The target is the ARID domain of AT-rich interactive domain-containing protein 3 from Arabidopsis thaliana.

Target sequence: EEDQSAFMKELDSFFRERNMDFKPPKFYGEGLNCLKLWRAVTRLGGYDKVTGSKLWRQVGESFRPPKTCTTVSWTFRGFYEKALLEYERHKV

Starting minibinder sequence: SRRAMVAEVRRFMQANADNVRQFLGDDRDGRAKLRLFKRHANRITRAAGSGSPRKLARAYKRMGREIDREDAKATAKIVLAIIRKHQ

Modelled complex:
Amino acid sequence: EEDQSAFMKELDSFFRERNMDFKPPKFYGEGLNCLKLWRAVTRLGGYDKVTGSKLWRQVGESFRPPKTCTTVSWTFRGFYEKALLEYERHKV
Amino acid sequence: SRRAMVAEVRRFMQANADNVRQFLGDDRDGRAKLRLFKRHANRITRAAGSGSPRKLARAYKRMGREIDREDAKATAKIVLAIIRKHQ
Repeated sequence: EEDQSAFMKELDSFFRERNMDFKPPKFYGEGLNCLKLWRAVTRLGGYDKVTGSKLWRQVGESFRPPKTCTTVSWTFRGFYEKALLEYERHKV
Repeated sequence: SRRAMVAEVRRFMQANADNVRQFLGDDRDGRAKLRLFKRHANRITRAAGSGSPRKLARAYKRMGREIDREDAKATAKIVLAIIRKHQ
């Protein structure tokens, strides 16, 4: 939780340096744990690897979506694209 | 009944369209994604109502190509369960 807060501040600073507002994603009314998302995708090899290997649903299922949500893959790819992709490309 | 089945499929697809709107859909790119999703939702609902397994399979395959294969599979599983429930 402290690591999550520190990571969110780092993302906010990163976006601010680029003259952009960082708006943390929400998923079913709760703020998305962006550190968890970052770690899950990084462990799998990054955005391009997850996309090419069709792993976005696997990534999203670790967040325990309702079973009626059938847009998990599309949603979590979108969350990463908005919140983390620019950050990934800067860090690599 | 078929009418009740189609209504349940429609409600399920609408709930997921609402999710797309909420999670992805508040800028120009997101609105385009919502329109794309709604087109496929209508195709799947119509195909479910047709009683044609082949038409339904074609609708899922098109959704997989244009949106996401894994999400299309998840959608198919639930829609087929709804169809079976009303048999």

Every structure and outcome here reflects a computed view of the interface, and none is a laboratory measurement.

## Mutant 1: N19H

Is N19H predicted to bind better than, worse than or the same as the starting design?

Worse. In the binder's first helix, Asn19 hydrogen-bonds to target Tyr28. Histidine keeps that bond and also reaches target Thr68 and Cys69. However, binder Leu24 loses target Thr75 and Gly78, and binder Phe37 loses target Trp74. The lost packing may outweigh the gains.

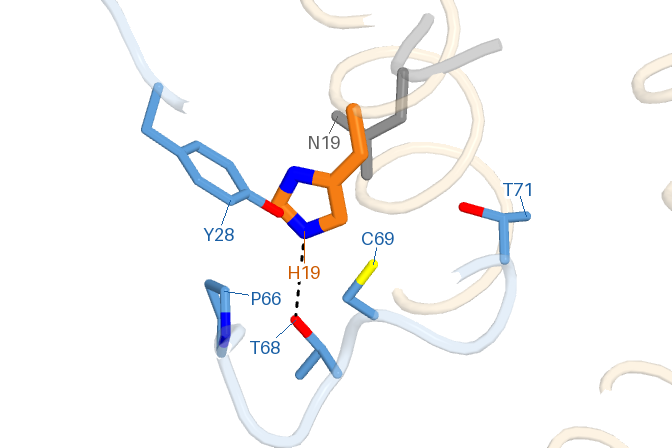
N19H, with the old side chain gray, the new one orange, and target residues including Tyr28, Thr68 and Cys69 blue. Here and below, any dashes link polar atoms that lie close in one sampled model; the text follows the consensus of the predictions, so the two can differ.

## Mutant 2: I67Y, D68Q, D71H

What happens to binding when the binder carries I67Y, D68Q and D71H?

Predicted binding deteriorates sharply. Originally, binder Ile67 rests on target Trp74, binder Asp68 bonds to target Ser73, and binder Asp71 engages target Arg57 and the backbone from Val72 to Trp74. The mutant cannot be placed reliably on the target. Three larger side chains may crowd this patch, but no single edit can be blamed.

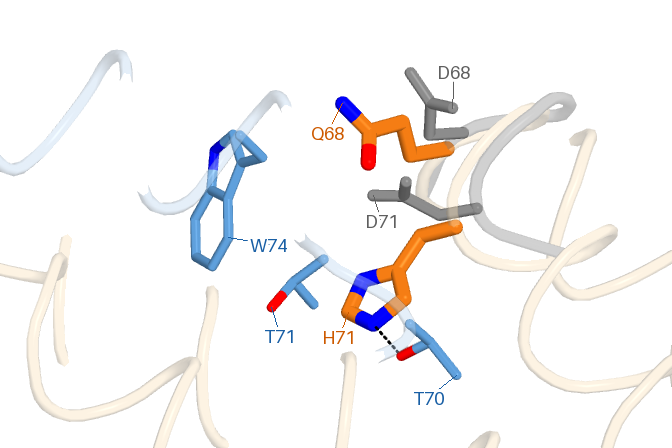
D71H and D68Q near target Thr70, Thr71 and Trp74, with the old binder overlaid on the new pose.

## Mutant 3: D68Q

Does D68Q alone leave binding intact?

No, it is predicted to impair binding. In this binder loop, glutamine keeps aspartate's hydrogen bond to target Ser73 and adds packing against Ser73 and Trp74. The edit removes a negative charge, but the contacts do not explain the decline.

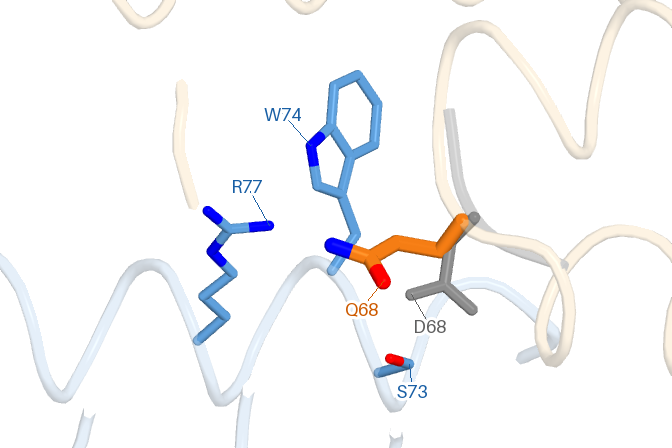
D68Q beside target Ser73, Trp74 and Arg77.

## Mutant 4: N19Q, H40N, Y60L, E70D

With N19Q, H40N, Y60L and E70D, is predicted binding better, worse or the same?

Worse. Binder Gln19 keeps the bond to target Tyr28 and adds packing, but binder Leu24 loses the same contacts as with His19. The shorter binder Asp70 only grazes target Arg57, which glutamate leans against. Binder positions 40 and 60 make no lasting target contact. The cause is not isolated.

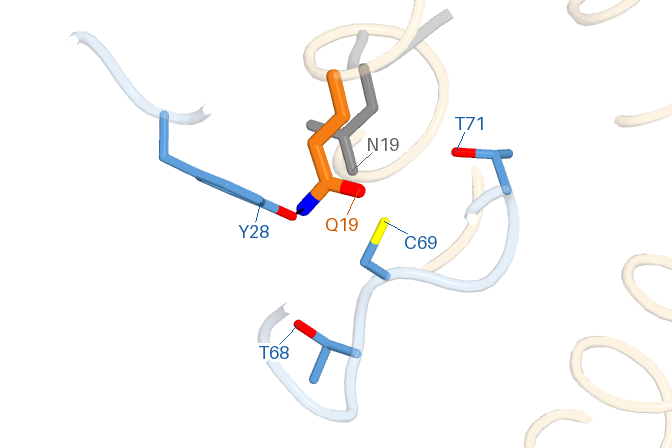
N19Q among target Tyr28, Thr68, Cys69 and Thr71.

## Mutant 5: N16K, I67V, D71A

How does binding respond to N16K, I67V and D71A?

It is predicted to stay about level, so the starting design remains the best design so far. Binder Lys16 bonds to the target backbone at Thr68 but no longer at Thr70, and binder Val67 still meets target Trp74. Binder Ala71 gives up aspartate's backbone bonds and its salt bridge to target Arg57. Binder Glu70 now pairs with that arginine, which may compensate.

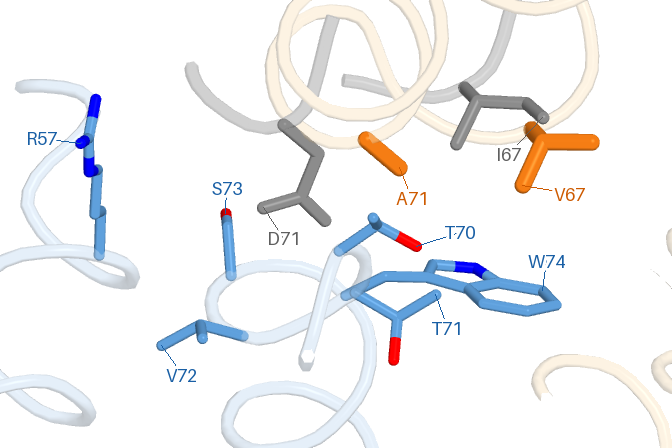
D71A and I67V with target Arg57 and Thr70 through Trp74.

## Mutant 6: N16Q

Does binding hold up under N16Q?

Yes, and it is predicted to improve slightly, making this the best design so far. In the first helix, glutamine keeps asparagine's bonds to the backbone of target Thr68 and Thr70 and adds one to the Thr70 side chain, plausibly through its longer reach. Binder Asp26 also gains a salt bridge to target Lys82.

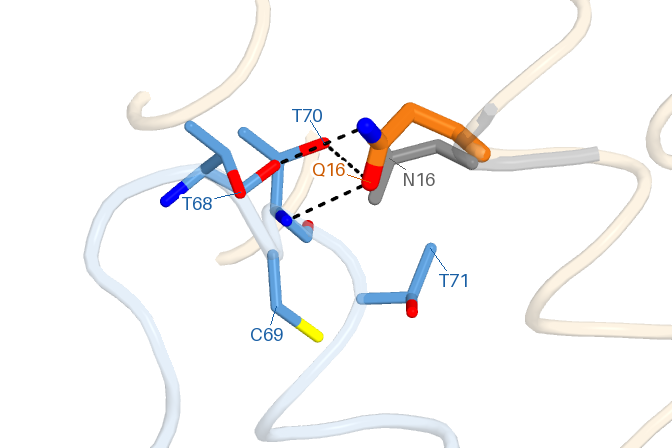
N16Q alongside target Thr68, Cys69, Thr70 and Thr71.

## Mutant 7: Q16N, R21A, F23M

Is the mutant with Q16N, R21A and F23M better than, worse than or level with the best design so far?

Slightly better in the prediction, and all three edits carry forward. Binder Phe23 lies against target Phe27, Tyr28, Thr75 and Phe79. Flexible methionine keeps Phe27 and Thr75 but trades the others for target Leu32 and Phe76. The restored binder Asn16 now also bonds to target Thr71, while binder position 21 has no steady partner. Methionine may fit this largely hydrophobic patch better, but its effect is not isolated.

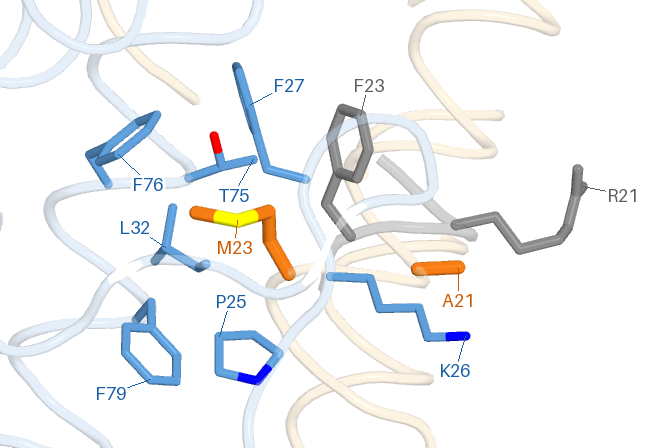
F23M and R21A, with target residues including Phe27, Leu32, Thr75 and Phe76.

## Mutant 8: N19D, Q22S, D29E

What becomes of binding with N19D, Q22S and D29E?

It is predicted to deteriorate. Binder residue 19 moves from target Phe27 and Tyr28 to Pro66 and Cys69. Binder Gln22 bonds to the target backbone at Lys26, Tyr28 and Gly29, whereas serine holds only Tyr28. A new salt bridge from binder Glu29 to target Lys82 apparently cannot make up the difference.

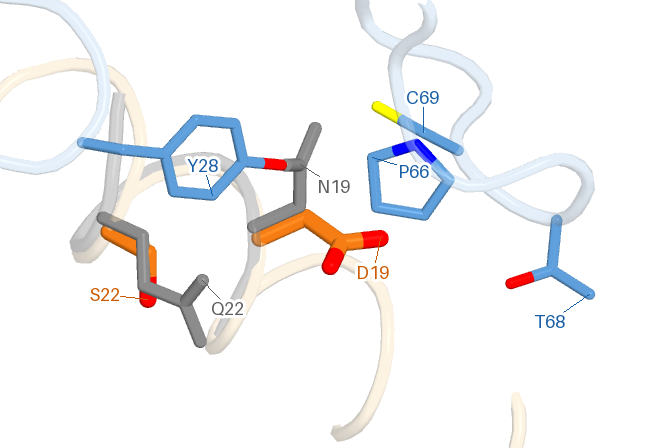
N19D and Q22S near target Tyr28, Pro66 and Cys69, with the old binder superimposed.

## Mutant 9: Q22Y, E70W, D71T

Do Q22Y, E70W and D71T leave binding intact?

Yes, predicted binding is essentially untouched, and the edits are not kept. Binder Tyr22 and Thr71 lose their predecessors' hydrogen bonds and merely brush the target. Binder Trp70 lies against target Arg57, Thr70 and Val72, where glutamate hardly makes contact. Its broad ring may offset the polar losses.

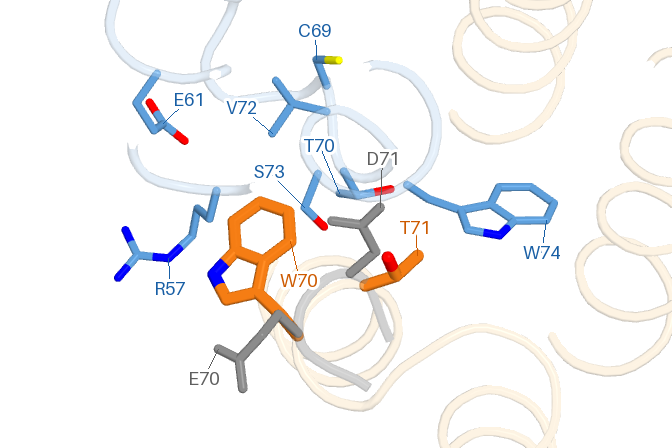
D71T and E70W with target residues including Arg57, Thr70, Val72 and Trp74.

## Mutant 10: N19A

Does N19A make predicted binding better, worse or no different?

Worse. Binder Asn19 rests on target Phe27 and Tyr28, while alanine sits by target Pro66 and Cys69. Binder Asn16 also loses its bonds to the backbone of target Thr68 and Thr71. This suggests that Asn19 helps position the first helix in this design.

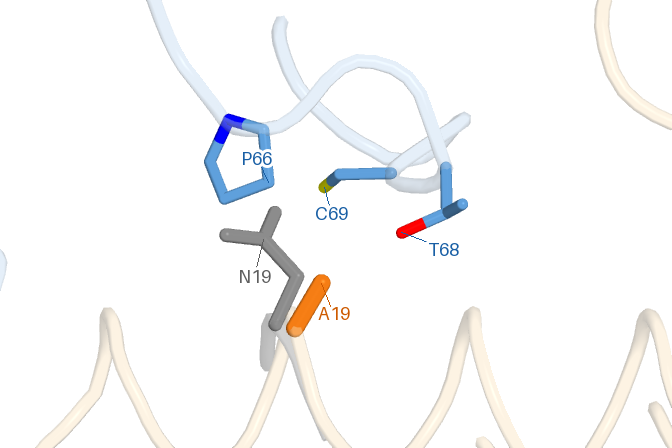
N19A by target Pro66, Thr68 and Cys69, with the old binder superimposed.

## Mutant 11: A15L, K33M, F37W, T75S

What happens to binding with A15L, K33M, F37W and T75S?

Predicted binding falls steeply. Binder Leu15 gains contact with target Thr68, and binder Met33 with target Thr75. But binder Trp37 loses phenylalanine's contact with target Trp74, and binder Ser75 touches target Thr70 without threonine's hydrogen bond. Disturbed packing around Trp74 is one possible cause among these combined changes.

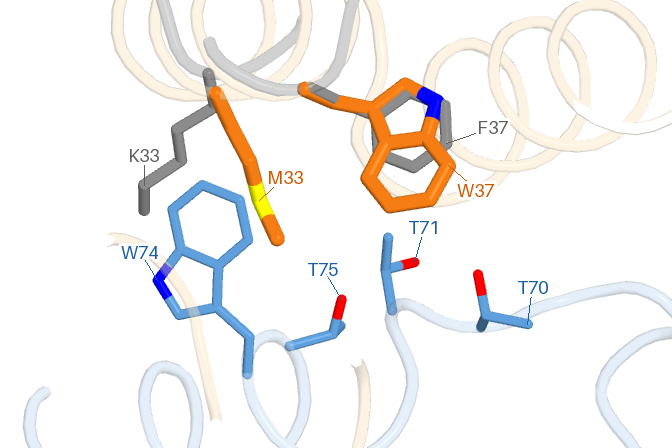
K33M and F37W near target Thr71, Trp74 and Thr75, with the old binder superimposed.

## Mutant 12: Q22S

Is binding preserved with Q22S alone?

No, it is predicted to suffer greatly. Binder Gln22 engages the target loop at Lys26, Tyr28 and Gly29, but the short serine reaches only Tyr28. Binder Asn16 again loses backbone bonds to target Thr68 and Thr71. In this pose, glutamine's reach seems to anchor the helix.

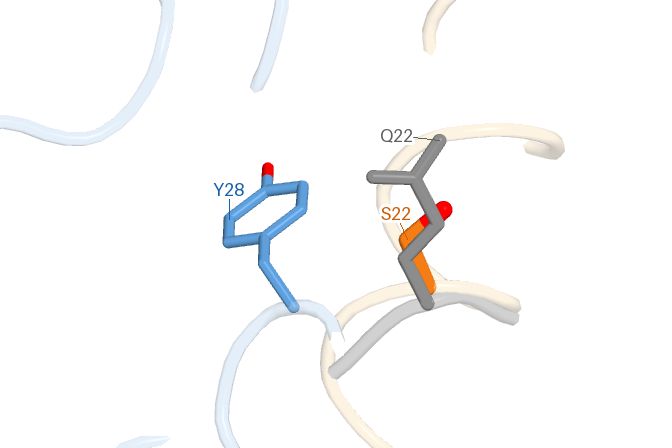
Q22S beside target Tyr28, with the old binder superimposed.

## Mutant 13: N19D, D27S, A74L, T75I

Are N19D, D27S, A74L and T75I together better, worse or neutral for predicted binding?

Better, giving a new best design so far. The binder shifts on the target. In its fourth helix, Leu74 extends alanine's contact with target Thr70 to Arg57, and Ile75 replaces a hydrogen bond to Thr70 with packing. Binder Asp19 leaves target Phe27 and Tyr28 for Cys69, and binder Ser27 drops a salt bridge to target Lys82. Larger hydrophobic side chains around Thr70 may drive the gain, though no mutant tests them alone.

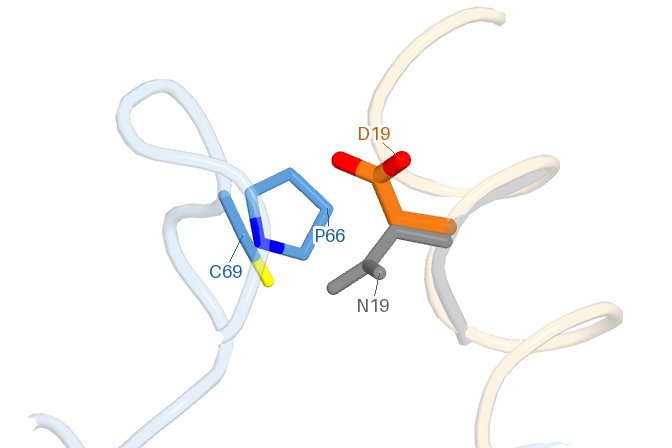
N19D by target Pro66 and Cys69, with the old binder superimposed.

## Mutant 14: Q22S

What does Q22S do to binding in this design?

Predicted binding stays about level, and the edit is not kept. After the shift, binder Gln22 simply rests against target Tyr28, which serine can also do. The contrast with mutant 12 probably arises because glutamine no longer has backbone bonds to lose.

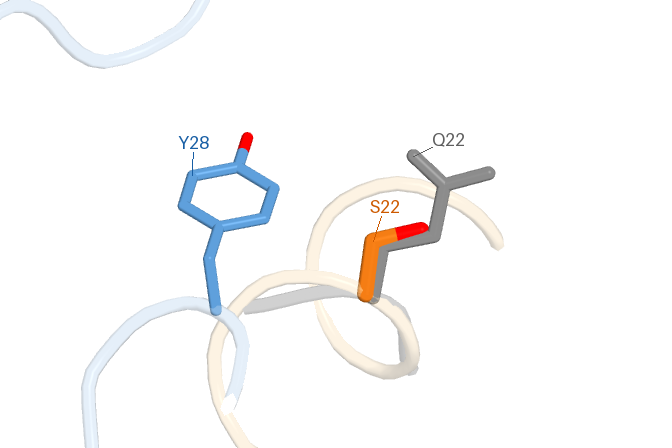
Q22S next to target Tyr28.

## Mutant 15: A15D, D19H, R69P, L80N

Does binding withstand A15D, D19H, R69P and L80N?

Yes, it is predicted to be essentially unchanged, and the best design so far stands. Binder His19 keeps aspartate's contact with target Cys69, adds Pro66 and bonds to Thr68, without a net benefit. The other three binder positions have no steady target contact before or after.

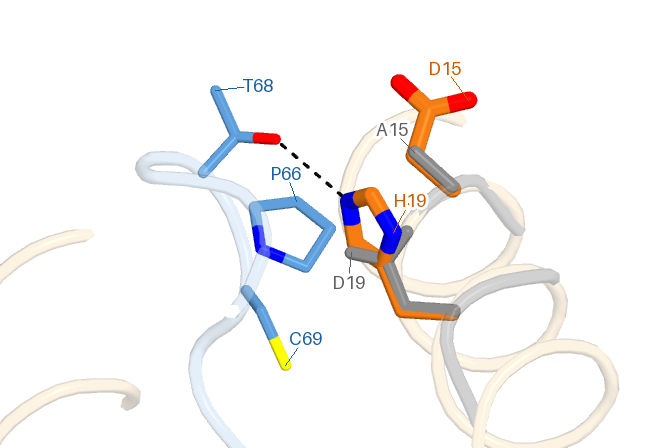
D19H and A15D with target Pro66, Thr68 and Cys69.

## Mutant 16: N16Q, Q22S, K73E

With N16Q, Q22S and K73E, is predicted binding better, worse or the same?

Slightly better, and all three edits are kept. Binder Gln16 retains its hold on target Thr70 and adds a backbone bond to Thr68, while binder Ser22 stays against target Tyr28. Binder Lys73 sits near the like-charged target Lys54, and glutamate turns that pairing into a salt bridge. Since Q22S alone is neutral here, N16Q, K73E or both probably supply the gain.

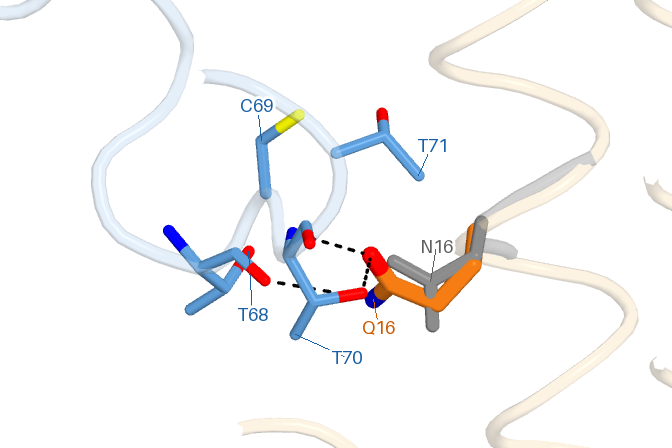
N16Q beside target Thr68 through Thr71.

## What this target wants

Mutant 16 is the best design overall, with a confidently modelled interface and far better predicted binding than the start. It carries N16Q, N19D, R21A, Q22S, F23M, D27S, K73E, A74L and T75I.

Final sequence: SRRAMVAEVRRFMQAQADDVASMLGDSRDGRAKLRLFKRHANRITRAAGSGSPRKLARAYKRMGREIDREDAELIAKIVLAIIRKHQ

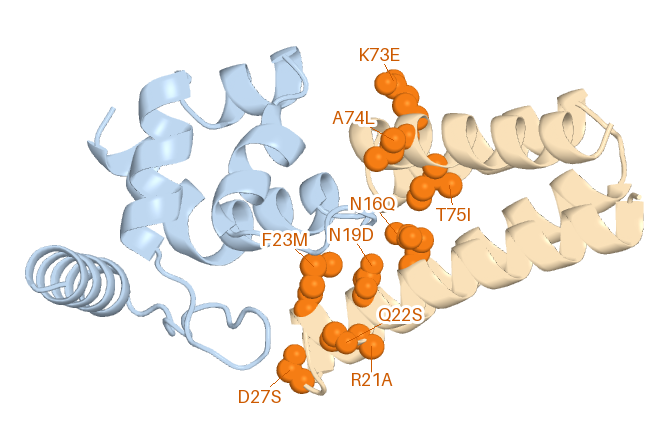
The final complex, with the target pale blue, the binder pale orange and side chains that differ from the start as orange spheres.

The predictions favor a binder that surrounds target Thr70. An amide at binder position 16, with glutamine slightly ahead, bonds to that loop's backbone, while hydrophobic binder Phe12, Leu74 and Ile75 enclose the threonine. Binder Val20, Lys33, Phe37 and Ile67 offer nonpolar surface to target Trp74, and binder Met23 and Leu24 cover the target's aromatic Phe27, Tyr28 and Phe79.

They also favor acidic side chains opposite the target's basic ones: binder Asp29, Asp68 and Glu73 pair with target Lys82, Arg77 and Lys54, respectively. Binder Asp71 bonds to the target backbone at Ser73 and Trp74, although alanine or threonine is tolerated alongside other edits.

The predictions disfavor D68Q, enlarging binder positions 67, 68 and 71 together, and combining A15L, K33M, F37W and T75S. Binder positions 19 and 22 depend on the pose. Asn19 and Gln22 are costly to shorten while they hold the target loop from Lys26 to Gly29, but both positions accept other side chains once the binder shifts.